A nanobody against a RelE/ParE family toxin

The surface in question was a stretch of helices and neighbouring strand on a type II toxin-antitoxin system RelE/ParE family toxin from Azospirillaceae. Our binder was a nanobody, numbered here sequentially along its chain. Every structure and outcome you will meet was computed, not measured.

The target: MIRQLSFSPDALTEIENAQDWYESFSGNVGARFITAYEKLLTRIASHPQHFPILYSNIHRARIHGFPYFFLFRPTDHIIQILAFFHTSQDPARWHGPRFGSS

The starting binder: QVQLQESGGGLVQPGGSLRLSCAASGSFYIVANLGWYRQDPGKGRELVALIQIAAPTEYAGSVKGRFTISRDNAKNTVYLEMSSLKPEDTAVYYCNAVKLTSNEGPADFWGQGTQVTVSS

Computed backbone of the complex, before any changes:
């Protein structure tokens, strides 16, 4: 079963910034980055249970070949993509209002 | 802003093949839907093929097995490979993209269309 994805505005901004960075570095790297995160989004939608839970119902999914990961919350009807962080960022940022309040 | 431009249409005999291209000005990041539609005069646009985030590629039943949609991110281009063309495939073909944005939700973009005519 494949659930629809819903992106928070914060997550969209984070993806846009990362993509702009890679495109400014190299158009070829930018294209590979898009392919990589779209492939991961397909896996998230298909098999959200394959990704480790960090806490509560928040899961983490790392992009193969790039130092980024999604944080997401599956619900009965949709999968909420809540964040898109670089792996070097402080883990304390994996908590806060967007993850605990709606 | 994203602007879409179709190309590759033309006149072809039944059983022939065509490749339609849809070039985008601007980056295709976070696109919810990327697709090809076609339109007969006086009717609404009919879905032909659709790439979706996190869902299988969809095809209209009448083109399944004959048409293939694909995307080249490096070229910002979407393709429709059309084979075993039939007179009923005659239509104006439109490229469509639905792009998510951080500020306002989905934005819907259409090209100007390219004519495909299949006749003996």
């Amino acid at each position: 079963m494949i659930r629809q994805l819903s992106f928070s505005p914060d997550a969209l901004t984070e993806i846009e910034n990362a993509q702009d960075w890679y495109e400014s570095f190299s158009g070829n790297v930018g294209a590979r980055f898009i392919t990589a995160y779209e492939k991961l989004l397909t896996r998230i939608a298909s098999h959200p249970q394959h990704f480790p839970i960090l806490y509560s119902n928040i899961h983490r999914a790392r992009i193969h070949g790039f130092p980024y990961f999604f944080l997401f919350r599956p619900t009965d009807h949709i999968i909420q993509i809540l964040a898109f962080f670089h792996t070097s960022q402080d883990p304390a940022r994996w908590h806060g209002p967007r993850f605990g309040s709606s | 802003q994203v602007q879409l431009q179709e190309s590759g249409g033309g006149l072809v005999q039944p059983g022939g093949s065509l490749r339609l291209s849809c070039a985008a000005s601007g980056s295709f990041y976070i696109v919810a839907n990327l697709g090809w539609y076609r339109q007969d005069p006086g009717k609404g646009r009919e879905l032909v093929a659709l790439i979706q985030i996190a869902a299988p590629t969809e095809y209209a039943g009448s083109v399944k097995g004959r048409f293939t949609i694909s995307r080249d991110n490096a070229k910002n281009t979407v393709y429709l490979e059309m084979s075993s063309l039939k007179p009923e495939d005659t239509a104006v073909y439109y490229c469509n993209a639905v792009k998510l944005t951080s500020n306002e939700g989905p934005a819907d973009f259409w090209g100007q269309g390219t004519q495909v005519t299949v006749s003996s």

Each variant carried swaps in the binder and was compared with the reference, the best design so far. The first reference was the starting binder, which the model could not place with confidence.

We began in CDR3, with leucine 100 to isoleucine and asparagine 103 to glycine. Predicted affinity stayed about where it was. Neither design had a trustworthy pose, so there were no contacts to compare, and the reference stood.

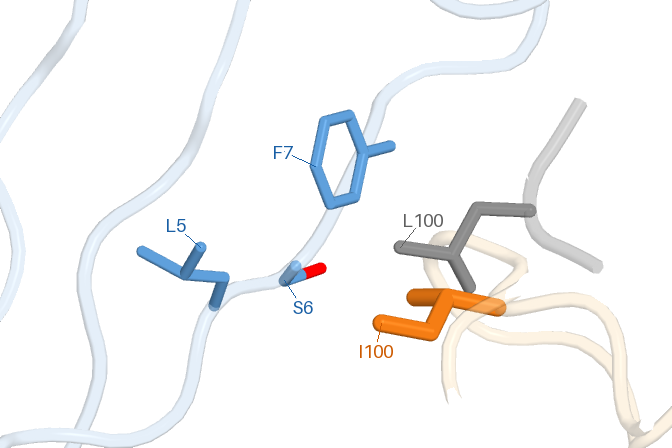
Leucine 100 to isoleucine near target Leu5, Ser6 and Phe7, with the old binder laid onto the new pose, the old side chain gray, the new one orange and target residues blue. These views use one predicted model apiece and draw its polar contacts as dashes; the description keeps to bonds found in a majority of the models.

Next came isoleucine 53 to leucine in CDR2, with threonine 101 to serine and proline 106 to glutamate in CDR3. The modelled interaction gained strength over the reference. A pose emerged, with binder Leu53 against the target's Leu5, Phe7 and Glu38. Ser101 only grazed target Leu12 and Glu16, and Glu106 made no lasting contact. Leucine plausibly suited that largely greasy patch, though the credit belonged to the set. This became the reference.

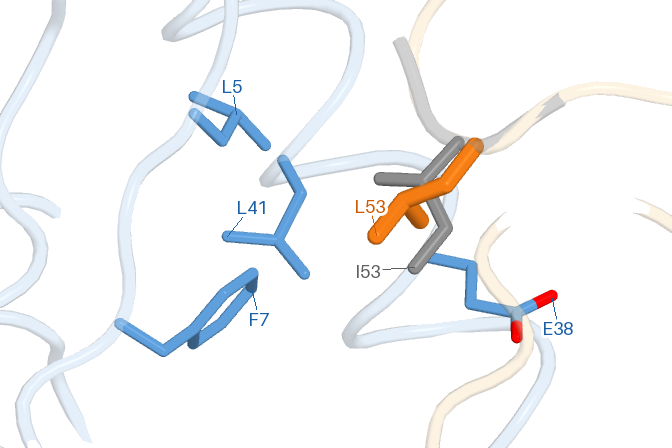
Isoleucine 53 to leucine, with target Leu5, Phe7, Glu38 and Leu41.

According to the prediction, isoleucine 30 to leucine in CDR1, proline 56 to phenylalanine in CDR2 and serine 101 to aspartate made the binder far worse at holding the target. No reliable pose survived. Ile30 had rested on target Phe7, Ile15 and Tyr37, while Pro56 had brushed target Ile2. Altered branching at 30 may have spoiled the fit, or the aspartate may have repelled target Glu16.

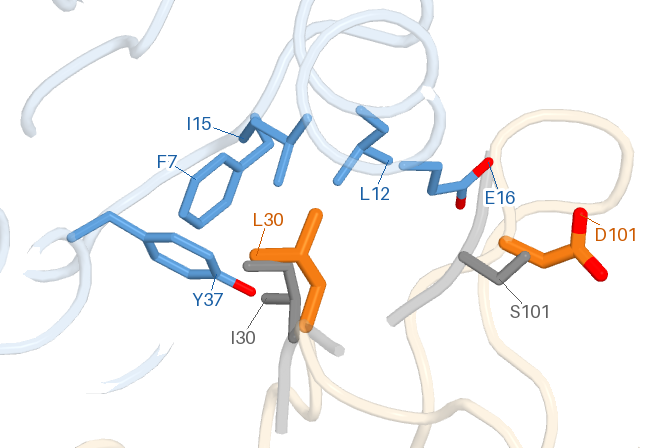
Isoleucine 30 to leucine and serine 101 to aspartate, with target Phe7, Ile15, Glu16 and Tyr37.

By the model's reckoning, tyrosine 29 to phenylalanine in CDR1, with serine 102 to arginine in CDR3, gave a weaker binder. Its placement was uncertain. Tyr29 had lain against target Gln19 and hydrogen-bonded to Asp20, and Ser102 had hydrogen-bonded to target Thr13 and Glu16. Each swap removed a hydroxyl, which may have cost those bonds.

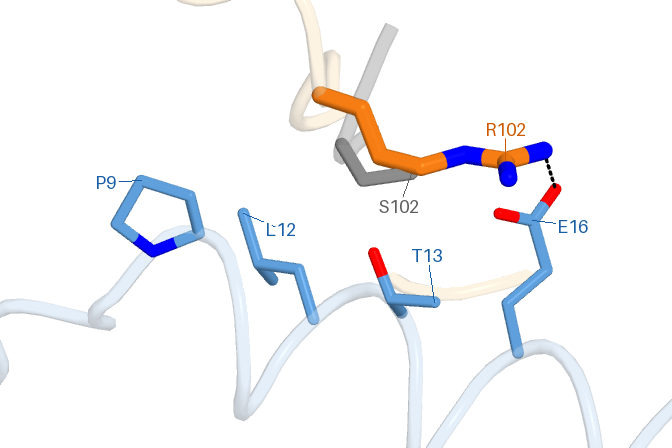
Serine 102 to arginine, with target Pro9, Leu12, Thr13 and Glu16.

With alanine 54 to methionine in CDR2, proline 56 to alanine and serine 102 to alanine, predicted affinity fell sharply. The pose was lost. Ala54 had sat against target Leu5, where methionine may have been too long. Alanine at 102 kept serine's small size but offered no side-chain hydrogen bond.

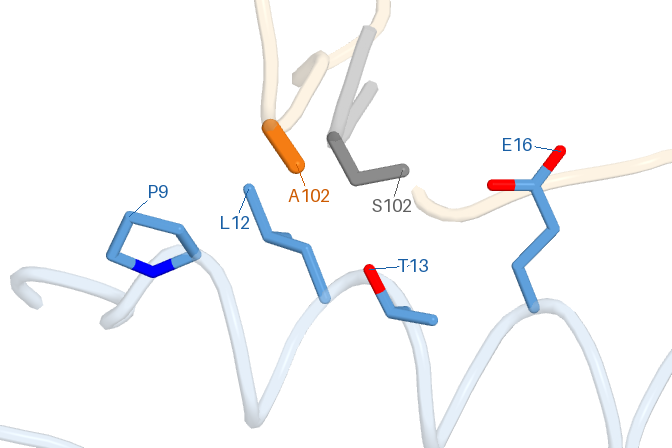
Serine 102 to alanine, with target Pro9, Leu12, Thr13 and Glu16.

The variant with serine 101 to proline and serine 102 to histidine lost a great deal of predicted strength. The model could no longer settle it on the target. Proline restricts the backbone and histidine is bulky, so either could have dislodged the CDR3 segment beside target Leu12 and Thr13.

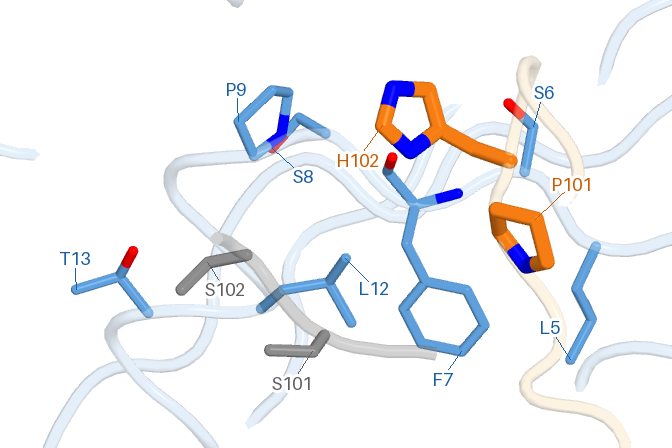
Serine 101 to proline and serine 102 to histidine, laid onto the earlier design's pose, with target Phe7, Pro9, Leu12 and Thr13.

Leucine 53 to isoleucine, with alanine 54 to methionine, was predicted to make the binder much worse at holding on. Both residues had touched target Leu5, and now no dependable pose remained. Isoleucine, the starting residue, branches closer to the backbone and may fit less well, but the methionine could equally have been responsible.

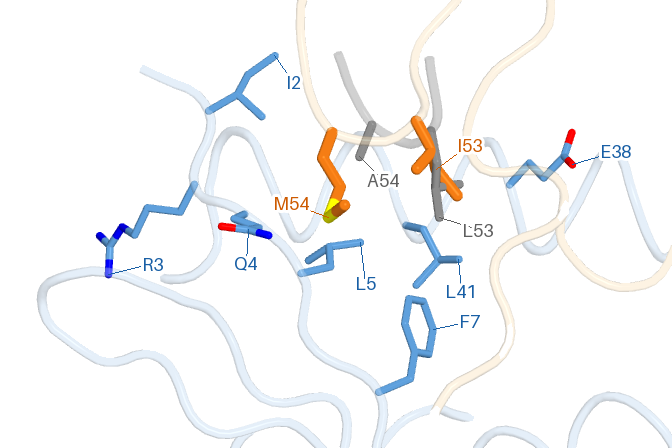
Leucine 53 to isoleucine and alanine 54 to methionine, with target Ile2, Leu5, Phe7 and Glu38.

The model rated leucine 53 to phenylalanine, with leucine 100 to phenylalanine, a far weaker binder. Both leucines had leaned on target Phe7 from different loops, and the variant had no convincing pose. The new rings were still hydrophobic, so I would suspect their size and rigid shape.

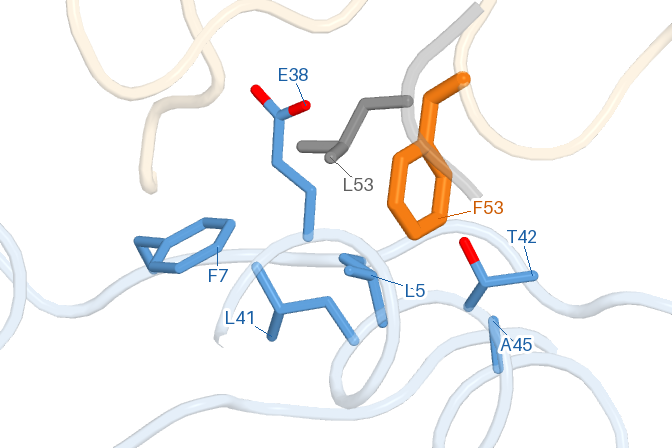
Leucine 53 to phenylalanine, with target Leu5, Phe7, Glu38 and Leu41.

With alanine 54 to leucine and serine 101 to asparagine, computed affinity fell. Here the pose held. Leu54 kept target Leu5 and reached Ile2 and Ala45, while Asn101 just skimmed target Leu12. However, binder Leu53 left target Phe7, and binder Ser102 lost its contact with target Leu12 and its hydrogen bond to Thr13. The added reach apparently did not repay those losses.

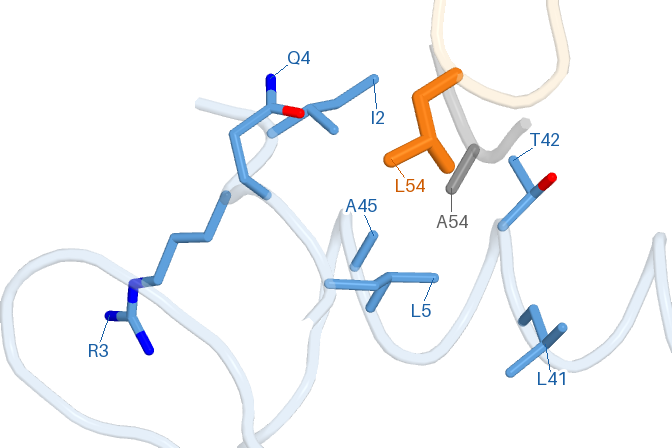
Alanine 54 to leucine, with target Ile2, Leu5, Leu41 and Ala45.

In CDR1, tyrosine 29 to histidine and isoleucine 30 to phenylalanine weakened the modelled interaction greatly. No firm pose was found. The shorter histidine may have fallen short of target Asp20, and phenylalanine may have crowded the space isoleucine had filled among target Phe7, Ile15 and Tyr37.

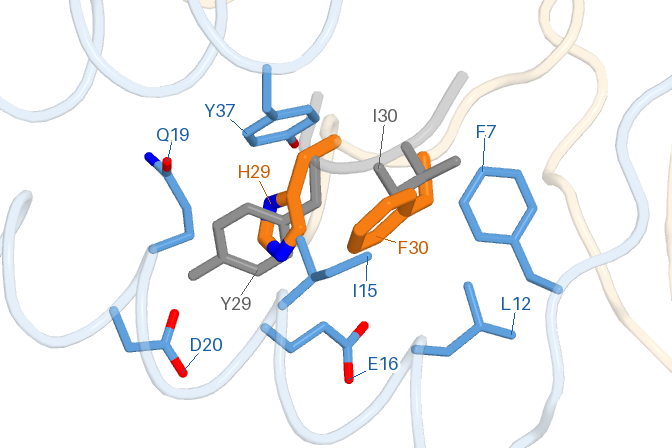
Tyrosine 29 to histidine and isoleucine 30 to phenylalanine, with target Phe7, Ile15, Gln19, Asp20 and Tyr37.

According to the prediction, tyrosine 29 to tryptophan and serine 102 to arginine left the binder worse at holding the target. Trp29 lay on target Ile34, without tyrosine's bond to Asp20. Arg102 touched target Thr13 but, despite its positive charge, formed no salt bridge with Glu16. Binder Ile30 moved from target Phe7 and Tyr37 to Glu16, and binder Leu100 gained target Leu12. The missing hydrogen bonds seemed the likeliest cost.

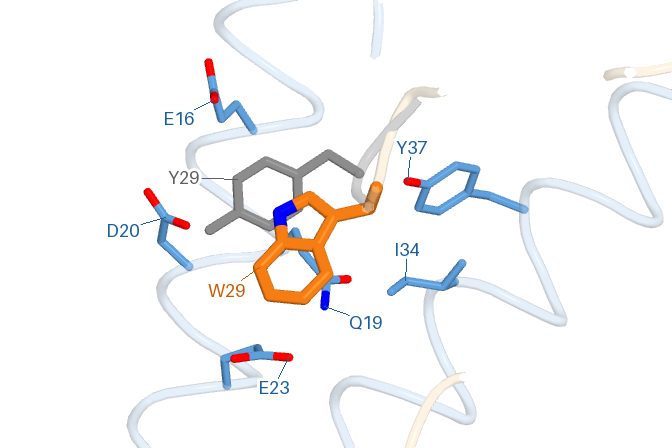
Tyrosine 29 to tryptophan, with target Gln19, Asp20, Glu23 and Ile34.

By the model's reckoning, phenylalanine 28 to leucine and asparagine 33 to serine, both in CDR1, produced a stronger binder. Phe28 had only grazed target Ile34, and neither new residue held a contact. Elsewhere, binder Leu53 gained target Leu41 and binder Leu100 gained target Leu12, while Ile30 left target Phe7 and Tyr37. The smaller side chains perhaps let the loops reseat. This variant became the reference.

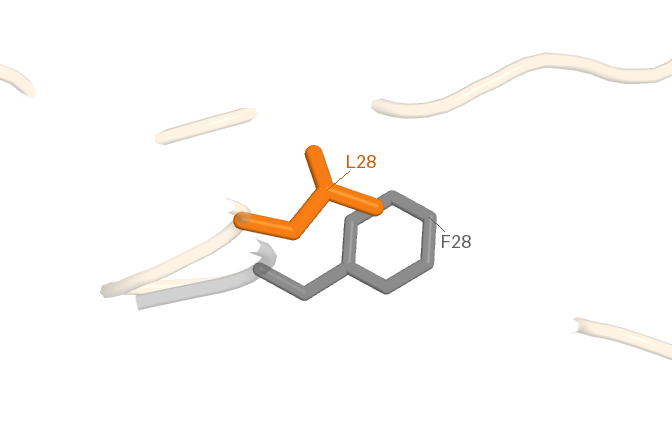
Phenylalanine 28 to leucine, with no target residue close enough to draw.

With alanine 54 to threonine, leucine 100 to valine and serine 102 to leucine, expected affinity dropped steeply. The pose became unreliable. Valine may have been too short to span target Phe7 and Leu12, threonine brought a polar group toward target Leu5, and leucine had no hydroxyl for target Thr13.

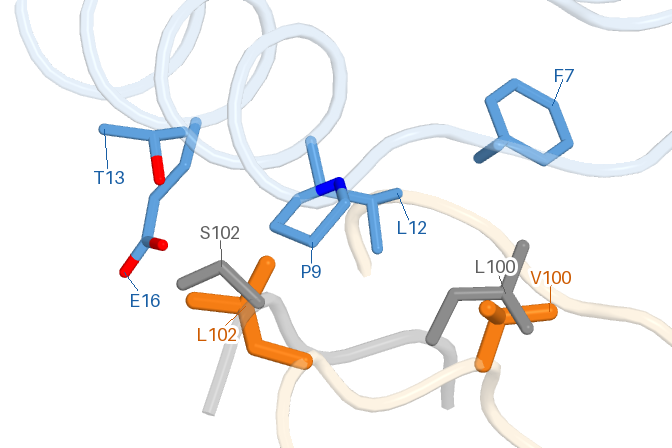
Leucine 100 to valine and serine 102 to leucine, with target Phe7, Leu12, Thr13 and Glu16.

Glutamine 52 to lysine in CDR2, with alanine 107 to glutamine in CDR3, strengthened the predicted interaction. Neither position touched the target steadily, before or after. Binder Ala54 picked up target Leu41, extending the hydrophobic packing, but the contacts did not explain how the swaps helped. Both were carried into the new reference.

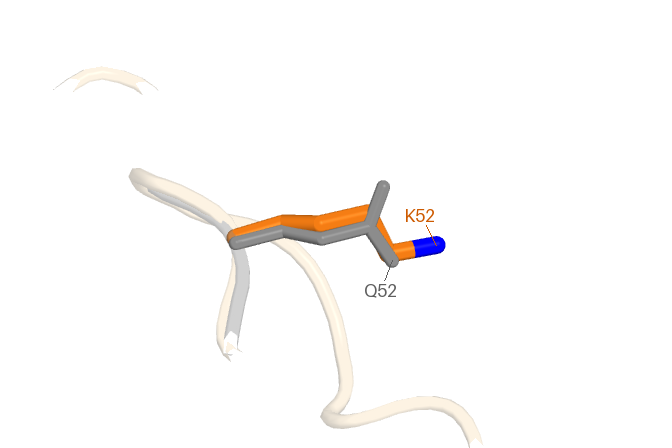
Glutamine 52 to lysine, with no target residue near enough to show.

The prediction for leucine 53 to phenylalanine, with serine 101 to asparagine, was a far poorer hold on the target. Leu53 had nestled among target Phe7, Glu38 and Leu41, and the variant could not be placed securely. Asn101 had been compatible with a pose earlier, so suspicion fell more on the ring.

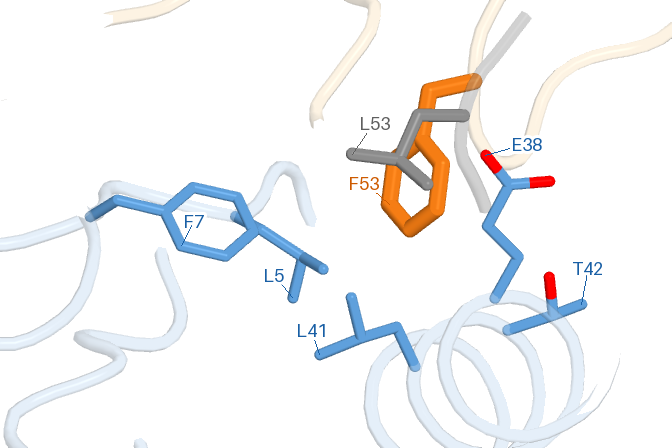
Leucine 53 to phenylalanine, with target Phe7, Glu38, Leu41 and Thr42.

The model judged isoleucine 30 to asparagine, leucine 53 to tyrosine and leucine 100 to tyrosine a much weaker binder. No credible pose remained. Ile30 had by then been lying on target Leu12, Ile15 and Glu16, a mostly greasy seat for polar asparagine. The tyrosines may have crowded target Phe7.

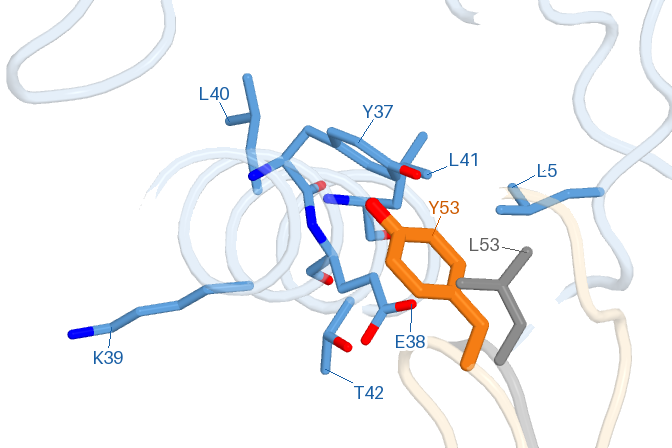
Leucine 53 to tyrosine, laid onto the earlier design's pose, with target Leu5, Tyr37, Glu38 and Leu41.

With lysine 99 to glutamine and asparagine 103 to arginine in CDR3, predicted affinity was essentially unchanged. Neither site made steady contact in either design. Binder Ser27 and the Leu28 backbone gained hydrogen bonds to target Glu23 and Gln19, respectively, while Tyr29 traded packing on target Glu23 for Glu16. Binder Ile30 lost target Glu16, and Leu53 lost target Glu38. These shifts seemed to cancel, and the reference stayed.

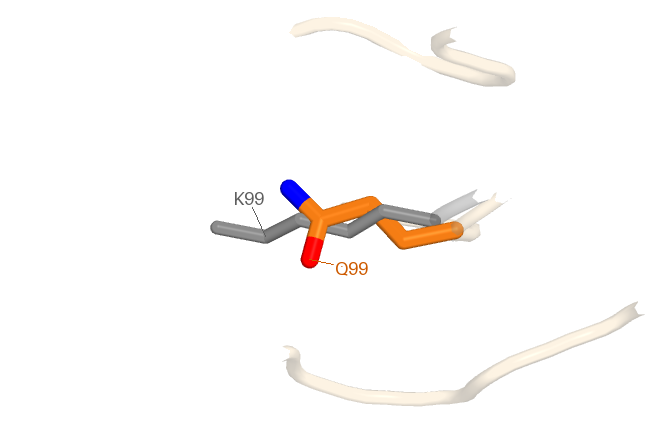
Lysine 99 to glutamine, with no target residue within drawing range.

The best design overall therefore carried Leu28, Ser33, Lys52, Leu53, Ser101, Glu106 and Gln107. It was predicted to bind far better than the start, with moderate confidence in its interface.

Its sequence: QVQLQESGGGLVQPGGSLRLSCAASGSLYIVASLGWYRQDPGKGRELVALIKLAAPTEYAGSVKGRFTISRDNAKNTVYLEMSSLKPEDTAVYYCNAVKLSSNEGEQDFWGQGTQVTVSS

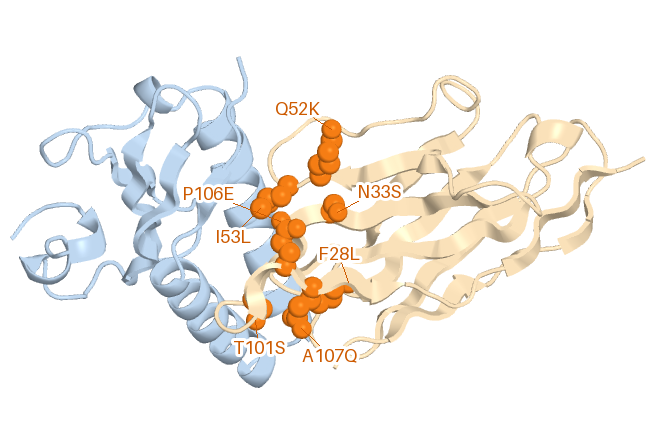
The whole final complex, with the target pale blue, the binder pale orange and side chains that differ from the start as orange spheres.

So what did this target want? The predictions favored medium-sized aliphatic side chains on its hydrophobic surface: binder Leu53 on target Phe7, Glu38 and Leu41, binder Leu100 on target Phe7 and Leu12, and binder Ile30 on target Leu12, Ile15 and Glu16. Beside them, compact Ala54 covered target Leu5 and Leu41, and Pro56 met target Ile2.

At the polar positions they favored hydroxyls, with binder Tyr29 bonding to target Asp20 and binder Ser102 to target Thr13 and Glu16. The framework contributed too, through residues never swapped: Arg71 formed a salt bridge with target Glu38, and Asn73 hydrogen-bonded to target Thr35.

The predictions disfavored variants with aromatic rings at binder positions 30, 53 or 100, larger residues at 54, or replacements for Tyr29 or Ser102. Since swaps always came in groups, those warnings are inferences. Within those limits, the predictions favored preserving the contacting residues and exploring their neighbours, where the later modelled gains arose.